# Reading a strand-paired minibinder, mutation by mutation

## The starting design and how it sits

The target is S-adenosylmethionine decarboxylase proenzyme from a bacterium, an enzyme of polyamine synthesis. The binder is a 72-residue minibinder. All structures and binding outcomes here are computer predictions; nobody has measured any of them in the laboratory.

Target sequence: MKALGRQILVEYYDCDADVINDVAQIENILLSATRAAKASIISHNFHKFSPHGVSGTIVIAESHVAIHTWPEYNYAAVDIFTCGETIDPWVIQEYIKDAFLSKNISSIEMKRGLFKVAPGEELLFKPKDAGKVNILN

Starting binder sequence: ENILELQFTLPDGIRVRSTEYDEDKNTLDIYIYDKDDPDGDELPYVTIKKEGEKRPFYVEEDGNIVRIYIII

Here is the predicted structure of the unmutated complex.
Amino acid sequence: MKALGRQILVEYYDCDADVINDVAQIENILLSATRAAKASIISHNFHKFSPHGVSGTIVIAESHVAIHTWPEYNYAAVDIFTCGETIDPWVIQEYIKDAFLSKNISSIEMKRGLFKVAPGEELLFKPKDAGKVNILN
Amino acid sequence: ENILELQFTLPDGIRVRSTEYDEDKNTLDIYIYDKDDPDGDELPYVTIKKEGEKRPFYVEEDGNIVRIYIII
């Protein structure tokens, strides 16, 4: 069995409220975390809500990073989805932890796109033109 | 006492091989295998990590349902 990717759902508690209410800081932190993992950024969009809170998404070649913050509860929820084997989503999680000054974190990683493949076959998150993986159902 | 509960279903033909707790990292890994290829590669399907105060994890299997409990 092999998987197309890895997704982490991260709960950041006890965050610095000023950091997680600042759309410019959130944007810089998430873009920097994504670059630290050497992911290829395609596009991004961040929005400040009134009276507080930030939502944002980063589209990466490998999938996405997303966030929503509740500064009124010192809390942020982050989704990190990476494909392939070269990107470690835990690098992104740790960068964000340090930037939010959060010391109380709960994280769940799930393997995504689980397929039964023939022995010795690769499962490519971006198929090469020359061949296909044998999927065993 | 509060209990955090996570629940998920296993894909068809997939079973839990083991649950492995690393006390130093406070990390729980749920390893799976293909019932039709039991000697094949195992995969850490789900990983749960708690930073901060360490709490015990409890795992329950009910058919293809896996439940994980954290006492907080």

The heart of the modelled interface is a pairing of strands. Binder residues 44 to 51 run alongside target residues 105 to 111, and backbone hydrogen bonds join the two: binder Pro44 and Tyr45 to target Lys111, Thr47 to Glu109, Lys49 to Ser107, and Glu51 to Ile105.

Side chains add contacts around this seam. Binder Lys49 lies against target Trp90, and Glu51 forms a salt bridge with target Lys97; both partners are on target helices. Binder Leu6 rests on target Ile108, and Lys50 hydrogen-bonds to target Asn104. At the other end, binder Ile14 and Ile32 meet target Met1, Ile32 also touches Leu114, and Asp34 forms a salt bridge with target Lys116.

Each mutant below carries one mutation and is compared with the parent, the best design so far. A mutation is carried forward only if its mutant becomes the new parent.

## T47W

The first mutation replaces binder Thr47, in the pairing strand, with tryptophan. It is predicted to be harmless but no help, so the starting design remains the parent.

Thr47 contributes a backbone hydrogen bond to target Glu109, and Trp47 keeps it. The large aromatic ring also reaches target Trp90 and Glu109. Meanwhile, binder Lys49 loses its own contact with Trp90, and Leu43 loses its contact with target Lys111, while Tyr45 gains one with Leu114. The likely reading is an even trade: the new ring's contacts replace others instead of adding to them.

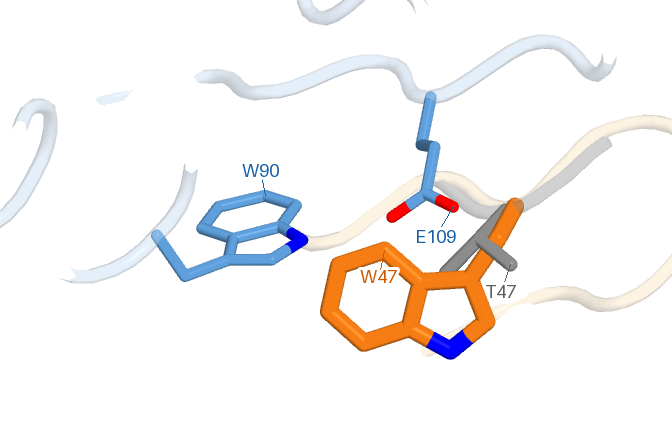
Close-up of T47W, with the old side chain in gray, the new one in orange, and target residues Trp90 and Glu109 in blue. In every panel, a dashed line is a polar contact in that particular model; the discussion ignores those that don't recur across predictions.

## E53V

Here binder Glu53, in the loop just after the pairing strand, becomes valine. The mutant is a far better predicted binder and becomes the new parent.

Neither side chain has a steady contact with the target, so the gain can't be credited to a new touch at this position. Nearby, binder Glu51 now also rests against target Ile105, while Lys50 gives up its hydrogen bond to Asn104 and its contact with Ser106. In the new parent, Lys50 hydrogen-bonds to Ser106 instead. These shifts are small, and they don't explain so large an improvement. What the mutation plainly does is remove a negative charge and add a greasy side chain, but how that helps remains open.

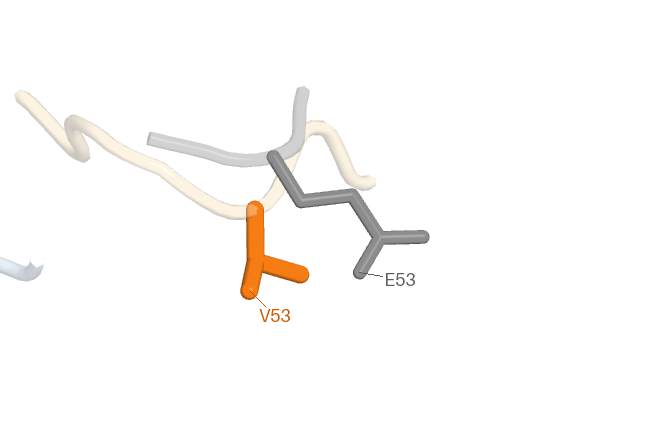
Close-up of E53V, where no target residue is close enough to be drawn.

## Y45F

Binder Tyr45, near the start of the pairing strand, changes to phenylalanine, which amounts to removing one hydroxyl group. The modelled interaction gets far weaker, and the parent stays.

On paper, little is lost at the site. Phe45 still touches target Met110 and Lys111, keeps the backbone hydrogen bonding to Lys111, and even adds a contact with Leu114. Farther along the strand, binder Lys50 trades its hydrogen bond to Ser106 for simple contact. The ring alone evidently isn't enough in the prediction, which suggests that the polar hydroxyl matters, though no contact shows how.

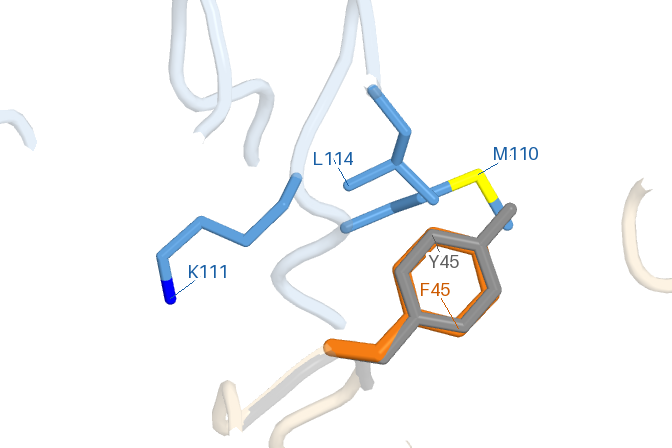
Close-up of Y45F, with target residues Met110, Lys111 and Leu114.

## I32V

Next, binder Ile32, on the neighboring strand, is shortened to valine. This is a far poorer predicted binder than the parent, which is kept.

Ile32 fills a greasy spot against target Met1 and Leu114. Valine, one carbon shorter, only grazes Met1 and no longer reaches Leu114. Other residues partly compensate: binder Ile14 picks up Leu114, Leu43 picks up Met1, and Asp36 forms a salt bridge with target Lys116. The Lys50 hydrogen bond to Ser106 disappears, however. The simplest inference is that the lost carbon leaves this hydrophobic contact underfilled.

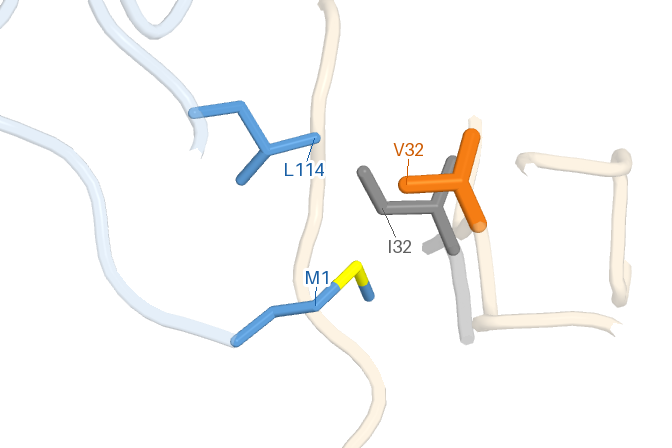
Close-up of I32V, with target residues Met1 and Leu114.

## T47R

Position 47 returns, this time with arginine in place of threonine. The mutant scores far below the parent and is set aside.

Arg47 lies against target Trp90 and retains the backbone hydrogen bonding to Glu109, so the local picture looks respectable. The one visible loss is elsewhere, in the Lys50 hydrogen bond to Ser106. Tryptophan at this position also touched Trp90 and was harmless, although in a different parent, so neither bulk nor contact with Trp90 is a sufficient explanation. The contacts leave the size of this drop unexplained.

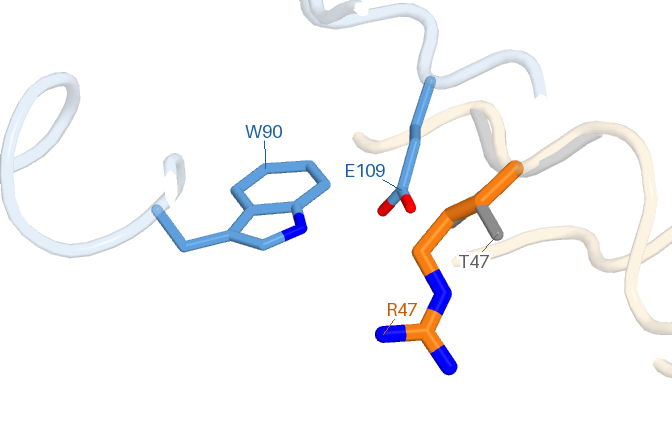
Close-up of T47R, with target residues Trp90 and Glu109.

## V46I

Binder Val46, in the middle of the pairing strand, becomes isoleucine, a gain of a single carbon. The mutation is predicted to be very harmful, and the parent is unchanged.

Val46 sits lightly against target Ile108, Glu109 and Met110. Ile46 has equally light contact with the first two and loses Met110, while binder Lys50 gains contact with Ser106. Those differences are minor beside the outcome. One plausible inference is that the space here is tight, so that even a slightly larger side chain fits badly.

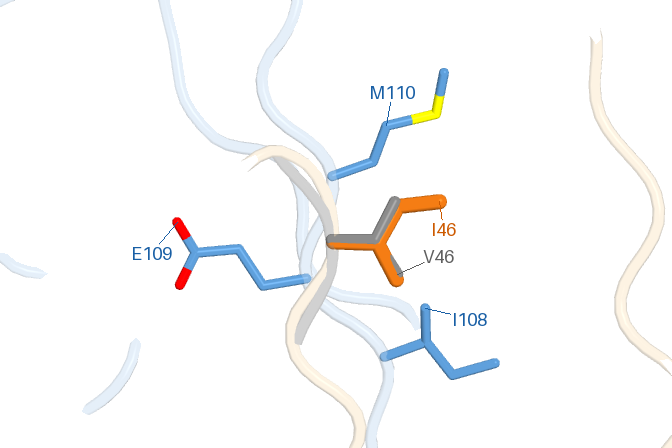
Close-up of V46I, with target residues Ile108, Glu109 and Met110.

## K50R

Binder Lys50, which hydrogen-bonds to target Ser106, is exchanged for arginine, another positively charged residue. The mutant is a poorer predicted binder, and the parent holds its place.

Arg50 preserves the hydrogen bond and adds contact with Ser106. Farther away, binder Asp12 gains a backbone hydrogen bond to target Lys116, and Ile14 touches the same lysine. Every change in contact is a gain, so the contacts don't account for the decline. Arginine's larger head group may simply suit the spot less well than lysine's.

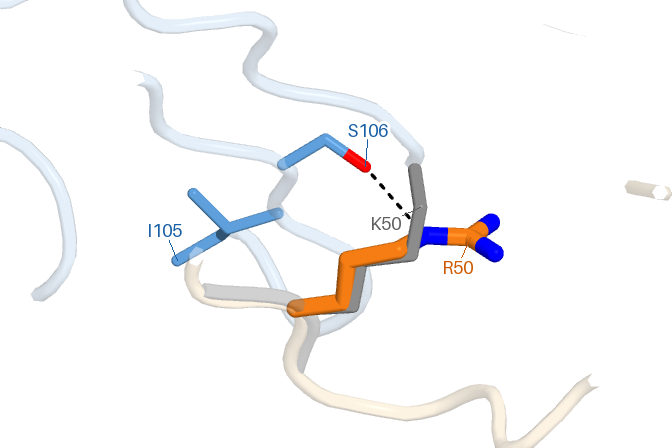
Close-up of K50R, with target residues Ile105 and Ser106.

## V46L

Val46 is replaced again, now by leucine. The modelled interaction becomes far weaker, and the parent remains.

Unlike isoleucine, Leu46 makes firm contact with target Met110. Binder Tyr45 also gains Leu114, but Lys50 swaps its hydrogen bond to Ser106 for plain contact. More greasy contact at position 46 doesn't rescue the design, which again fits a site with little room for anything larger than valine.

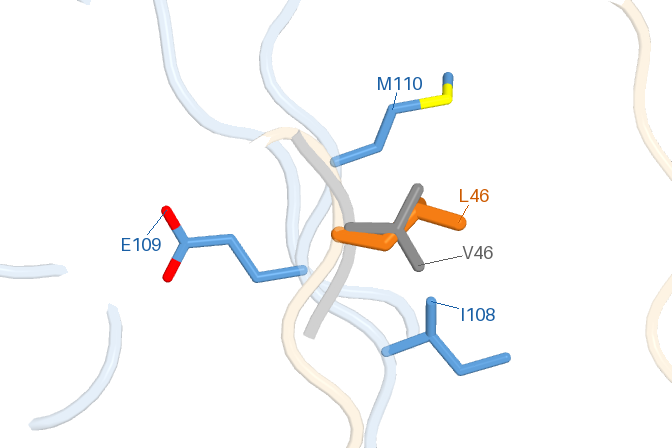
Close-up of V46L, with target residues Ile108, Glu109 and Met110.

## E51Q

Binder Glu51, at the end of the pairing strand, becomes glutamine, similar in shape but without the negative charge. It scores far below the parent, which stays in place.

Glu51 forms a salt bridge with target Lys97 and rests against Ile105, despite sitting near the like-charged Glu94. Gln51 keeps the backbone pairing with Ile105 and gains a hydrogen bond to Glu94, but the salt bridge and the contact with Ile105 are gone. The Lys50 hydrogen bond to Ser106 is lost too. The inference is that attraction to Lys97 is worth more than relief from Glu94.

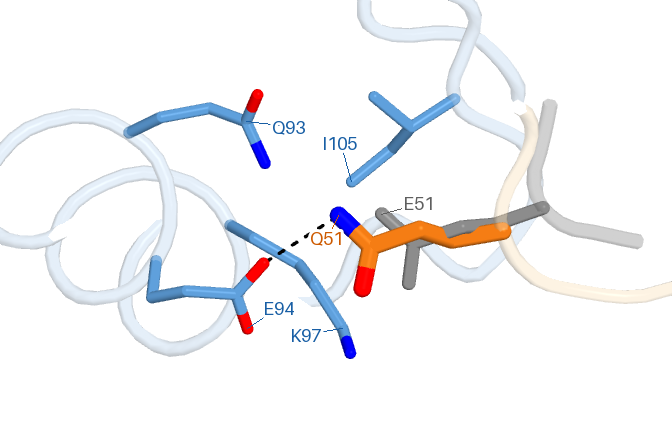
Close-up of E51Q, with target residues Gln93, Glu94, Lys97 and Ile105.

## K50I

At position 50, isoleucine now takes the place of lysine, removing the charge. The mutant is a far poorer predicted binder, so the parent is retained.

Ile50 still touches target Ser106 but cannot hydrogen-bond to it through its side chain. Binder Glu51 also moves out of the close approach to Glu94, which might have been expected to help. A greasy side chain facing a polar serine is a poor chemical match, and that is the likeliest reason for the loss.

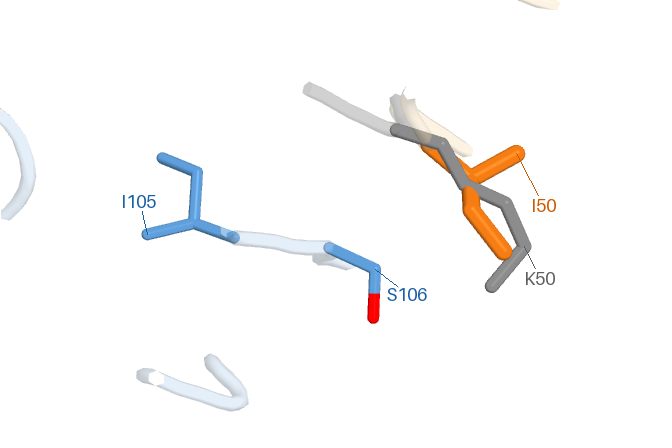
Close-up of K50I, with target residues Ile105 and Ser106.

## L6H

Binder Leu6, on the first strand, changes to histidine. The mutant is a better predicted binder and takes over as the parent.

Both side chains rest on target Ile108, so the direct contact survives the switch from a greasy residue to a more polar, aromatic one. Binder Phe8, on the same strand, additionally comes to touch target Met110. That extra hydrophobic contact may contribute to the gain, though His6 itself makes no new contact.

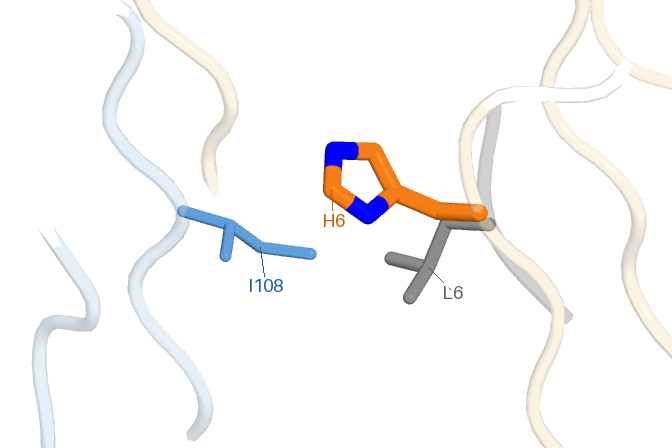
Close-up of L6H, with target residue Ile108.

## D34G

Binder Asp34 loses its whole side chain in a change to glycine. The mutation is predicted to be very harmful, and the parent is kept.

Asp34 holds target Lys116 through a salt bridge; Gly34 has no steady contact at all. The surroundings shift as well: Ile32 loses both Met1 and Leu114, and Lys50 hydrogen-bonds to Asn104 instead of Ser106. Binder Asp41 gains contact with Met1 and a hydrogen bond to its backbone. Losing the negative charge opposite Lys116 is the clearest cause, with the loss around Ile32 probably adding to it.

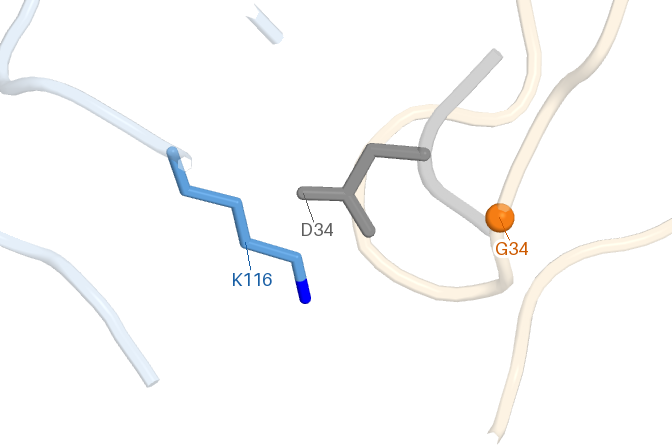
Close-up of D34G, with target residue Lys116.

## K50I, a second time

The isoleucine mutation at position 50 recurs, now alongside His6. Once more the mutant is a far poorer predicted binder, and the parent stands.

The hydrogen bond to target Ser106 again gives way to plain contact, and nothing else changes noticeably. With the same result in two parents, the inference that this position needs a polar side chain becomes firmer.

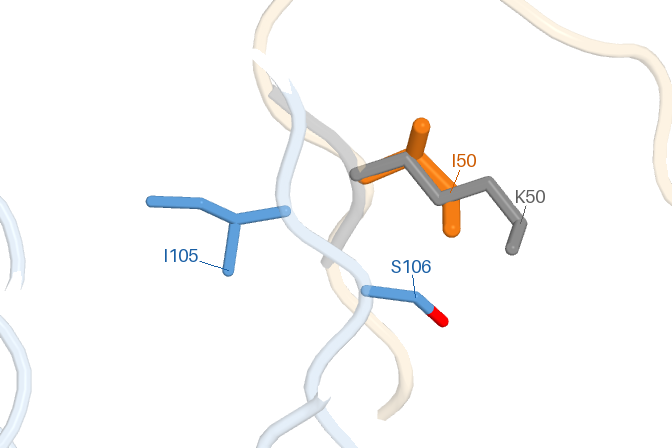
Close-up of the second K50I mutant, with target residues Ile105 and Ser106.

## K50W

Tryptophan now replaces Lys50. The modelled interaction weakens greatly, and the parent is not displaced.

Trp50 loses the hydrogen bond to Ser106 and has only faint contact with Ser106 and Ile105. For all its size, the ring finds little to rest against, and the positive charge is gone, in keeping with the isoleucine results.

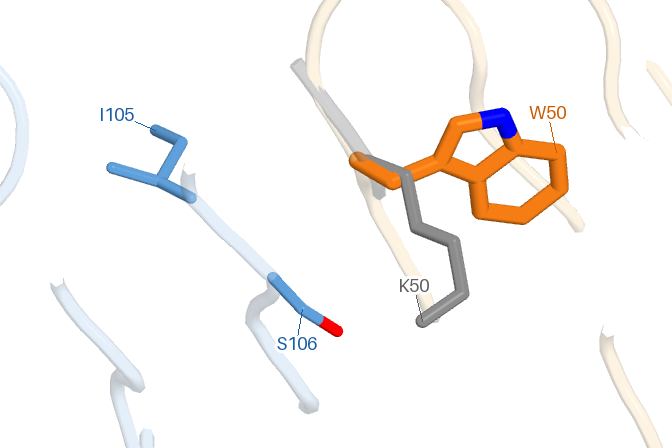
Close-up of K50W, with target residues Ile105 and Ser106.

## D34S

Asp34 is exchanged for serine, which is small and polar but uncharged. The mutant scores below the parent, which is retained.

Ser34, like glycine, has no steady contact with the target, so the salt bridge with Lys116 is lost. Binder Glu5 gains a hydrogen bond to Ser106, while Glu51 loses its contact with Ile105. The drop is smaller than glycine's, and here Ile32 keeps its contacts, which may be part of the difference.

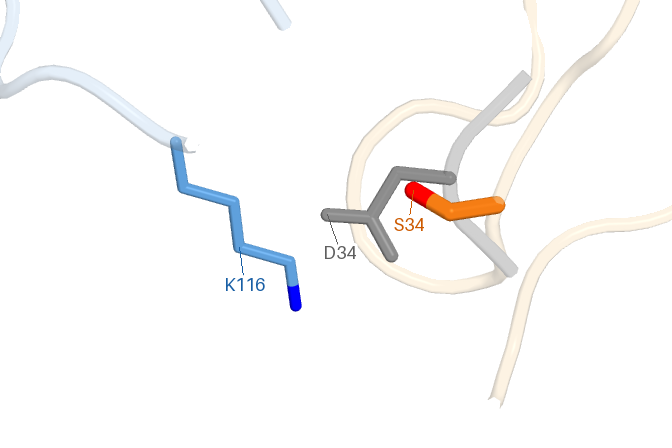
Close-up of D34S, with target residue Lys116.

## V46R

Val46 now becomes arginine, long and positively charged. It is a far poorer predicted binder, and the parent is unchanged.

In this parent Val46 touches target Ile108 and Met110. Arg46 keeps Met110 and adds a hydrogen bond to the backbone of Lys111, but Ile108 is lost. So are the contacts of Phe8 with Met110 and of Ile32 with Leu114, and the backbone hydrogen bond from Pro44 to Lys111. One new hydrogen bond seems poor payment for a large, charged side chain in a small hydrophobic site.

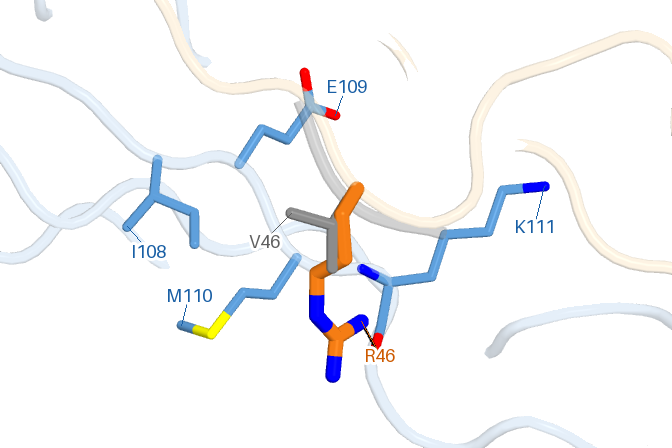
Close-up of V46R, with target residues Ile108, Glu109, Met110 and Lys111.

## The final design

The best design overall carries two mutations, E53V and L6H, and is a far better predicted binder than the starting design. Its interface is modelled with confidence.

Final binder sequence: ENILEHQFTLPDGIRVRSTEYDEDKNTLDIYIYDKDDPDGDELPYVTIKKEGVKRPFYVEEDGNIVRIYIII

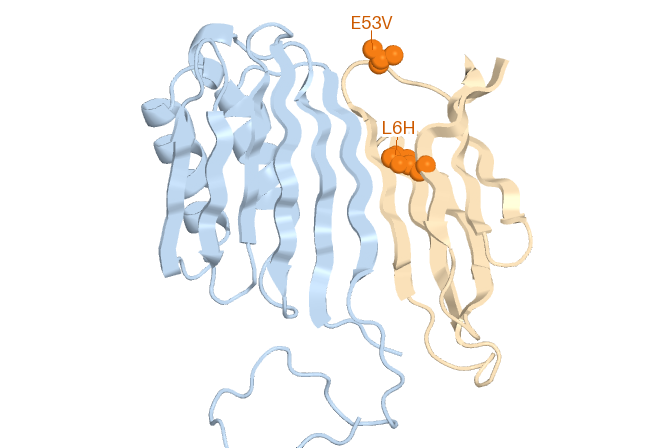
The whole final complex, with the target in pale blue, the binder in pale orange, and the side chains that differ from the start shown as orange spheres.

## What this target wants from a binder

The predictions favor a binder strand that pairs with target residues 105 to 111, with side chains chosen to suit what each one meets. Position 46, facing Ile108 and Met110, favors a small hydrophobic residue: isoleucine, leucine and arginine all cost a great deal. Position 32 favors the full length of isoleucine against Met1 and Leu114.

Charge matters at the edges. Position 34 favors aspartate opposite Lys116, and position 51 favors glutamate opposite Lys97, even with Glu94 nearby. Position 50 favors lysine by Ser106; arginine is the mildest substitute, while isoleucine and tryptophan are much worse. The hydrogen bond from Lys50 to Ser106 also vanishes in several poorer mutants changed elsewhere, though not in all of them, so it is a useful warning sign but not a full explanation.

Some lessons are less certain. Position 45 favors tyrosine over phenylalanine for reasons the contacts don't reveal. Position 47 tolerates tryptophan in the starting design, but arginine is harmful in the later parent. Histidine at position 6 is favored over leucine, and valine at position 53 over glutamate, the latter without touching the target. That is a reminder that a residue outside the interface can still matter to the prediction.

What to avoid, then, is extra bulk at position 46, a lost charge at positions 34, 50 or 51, and the assumption that more contacts always mean a better binder.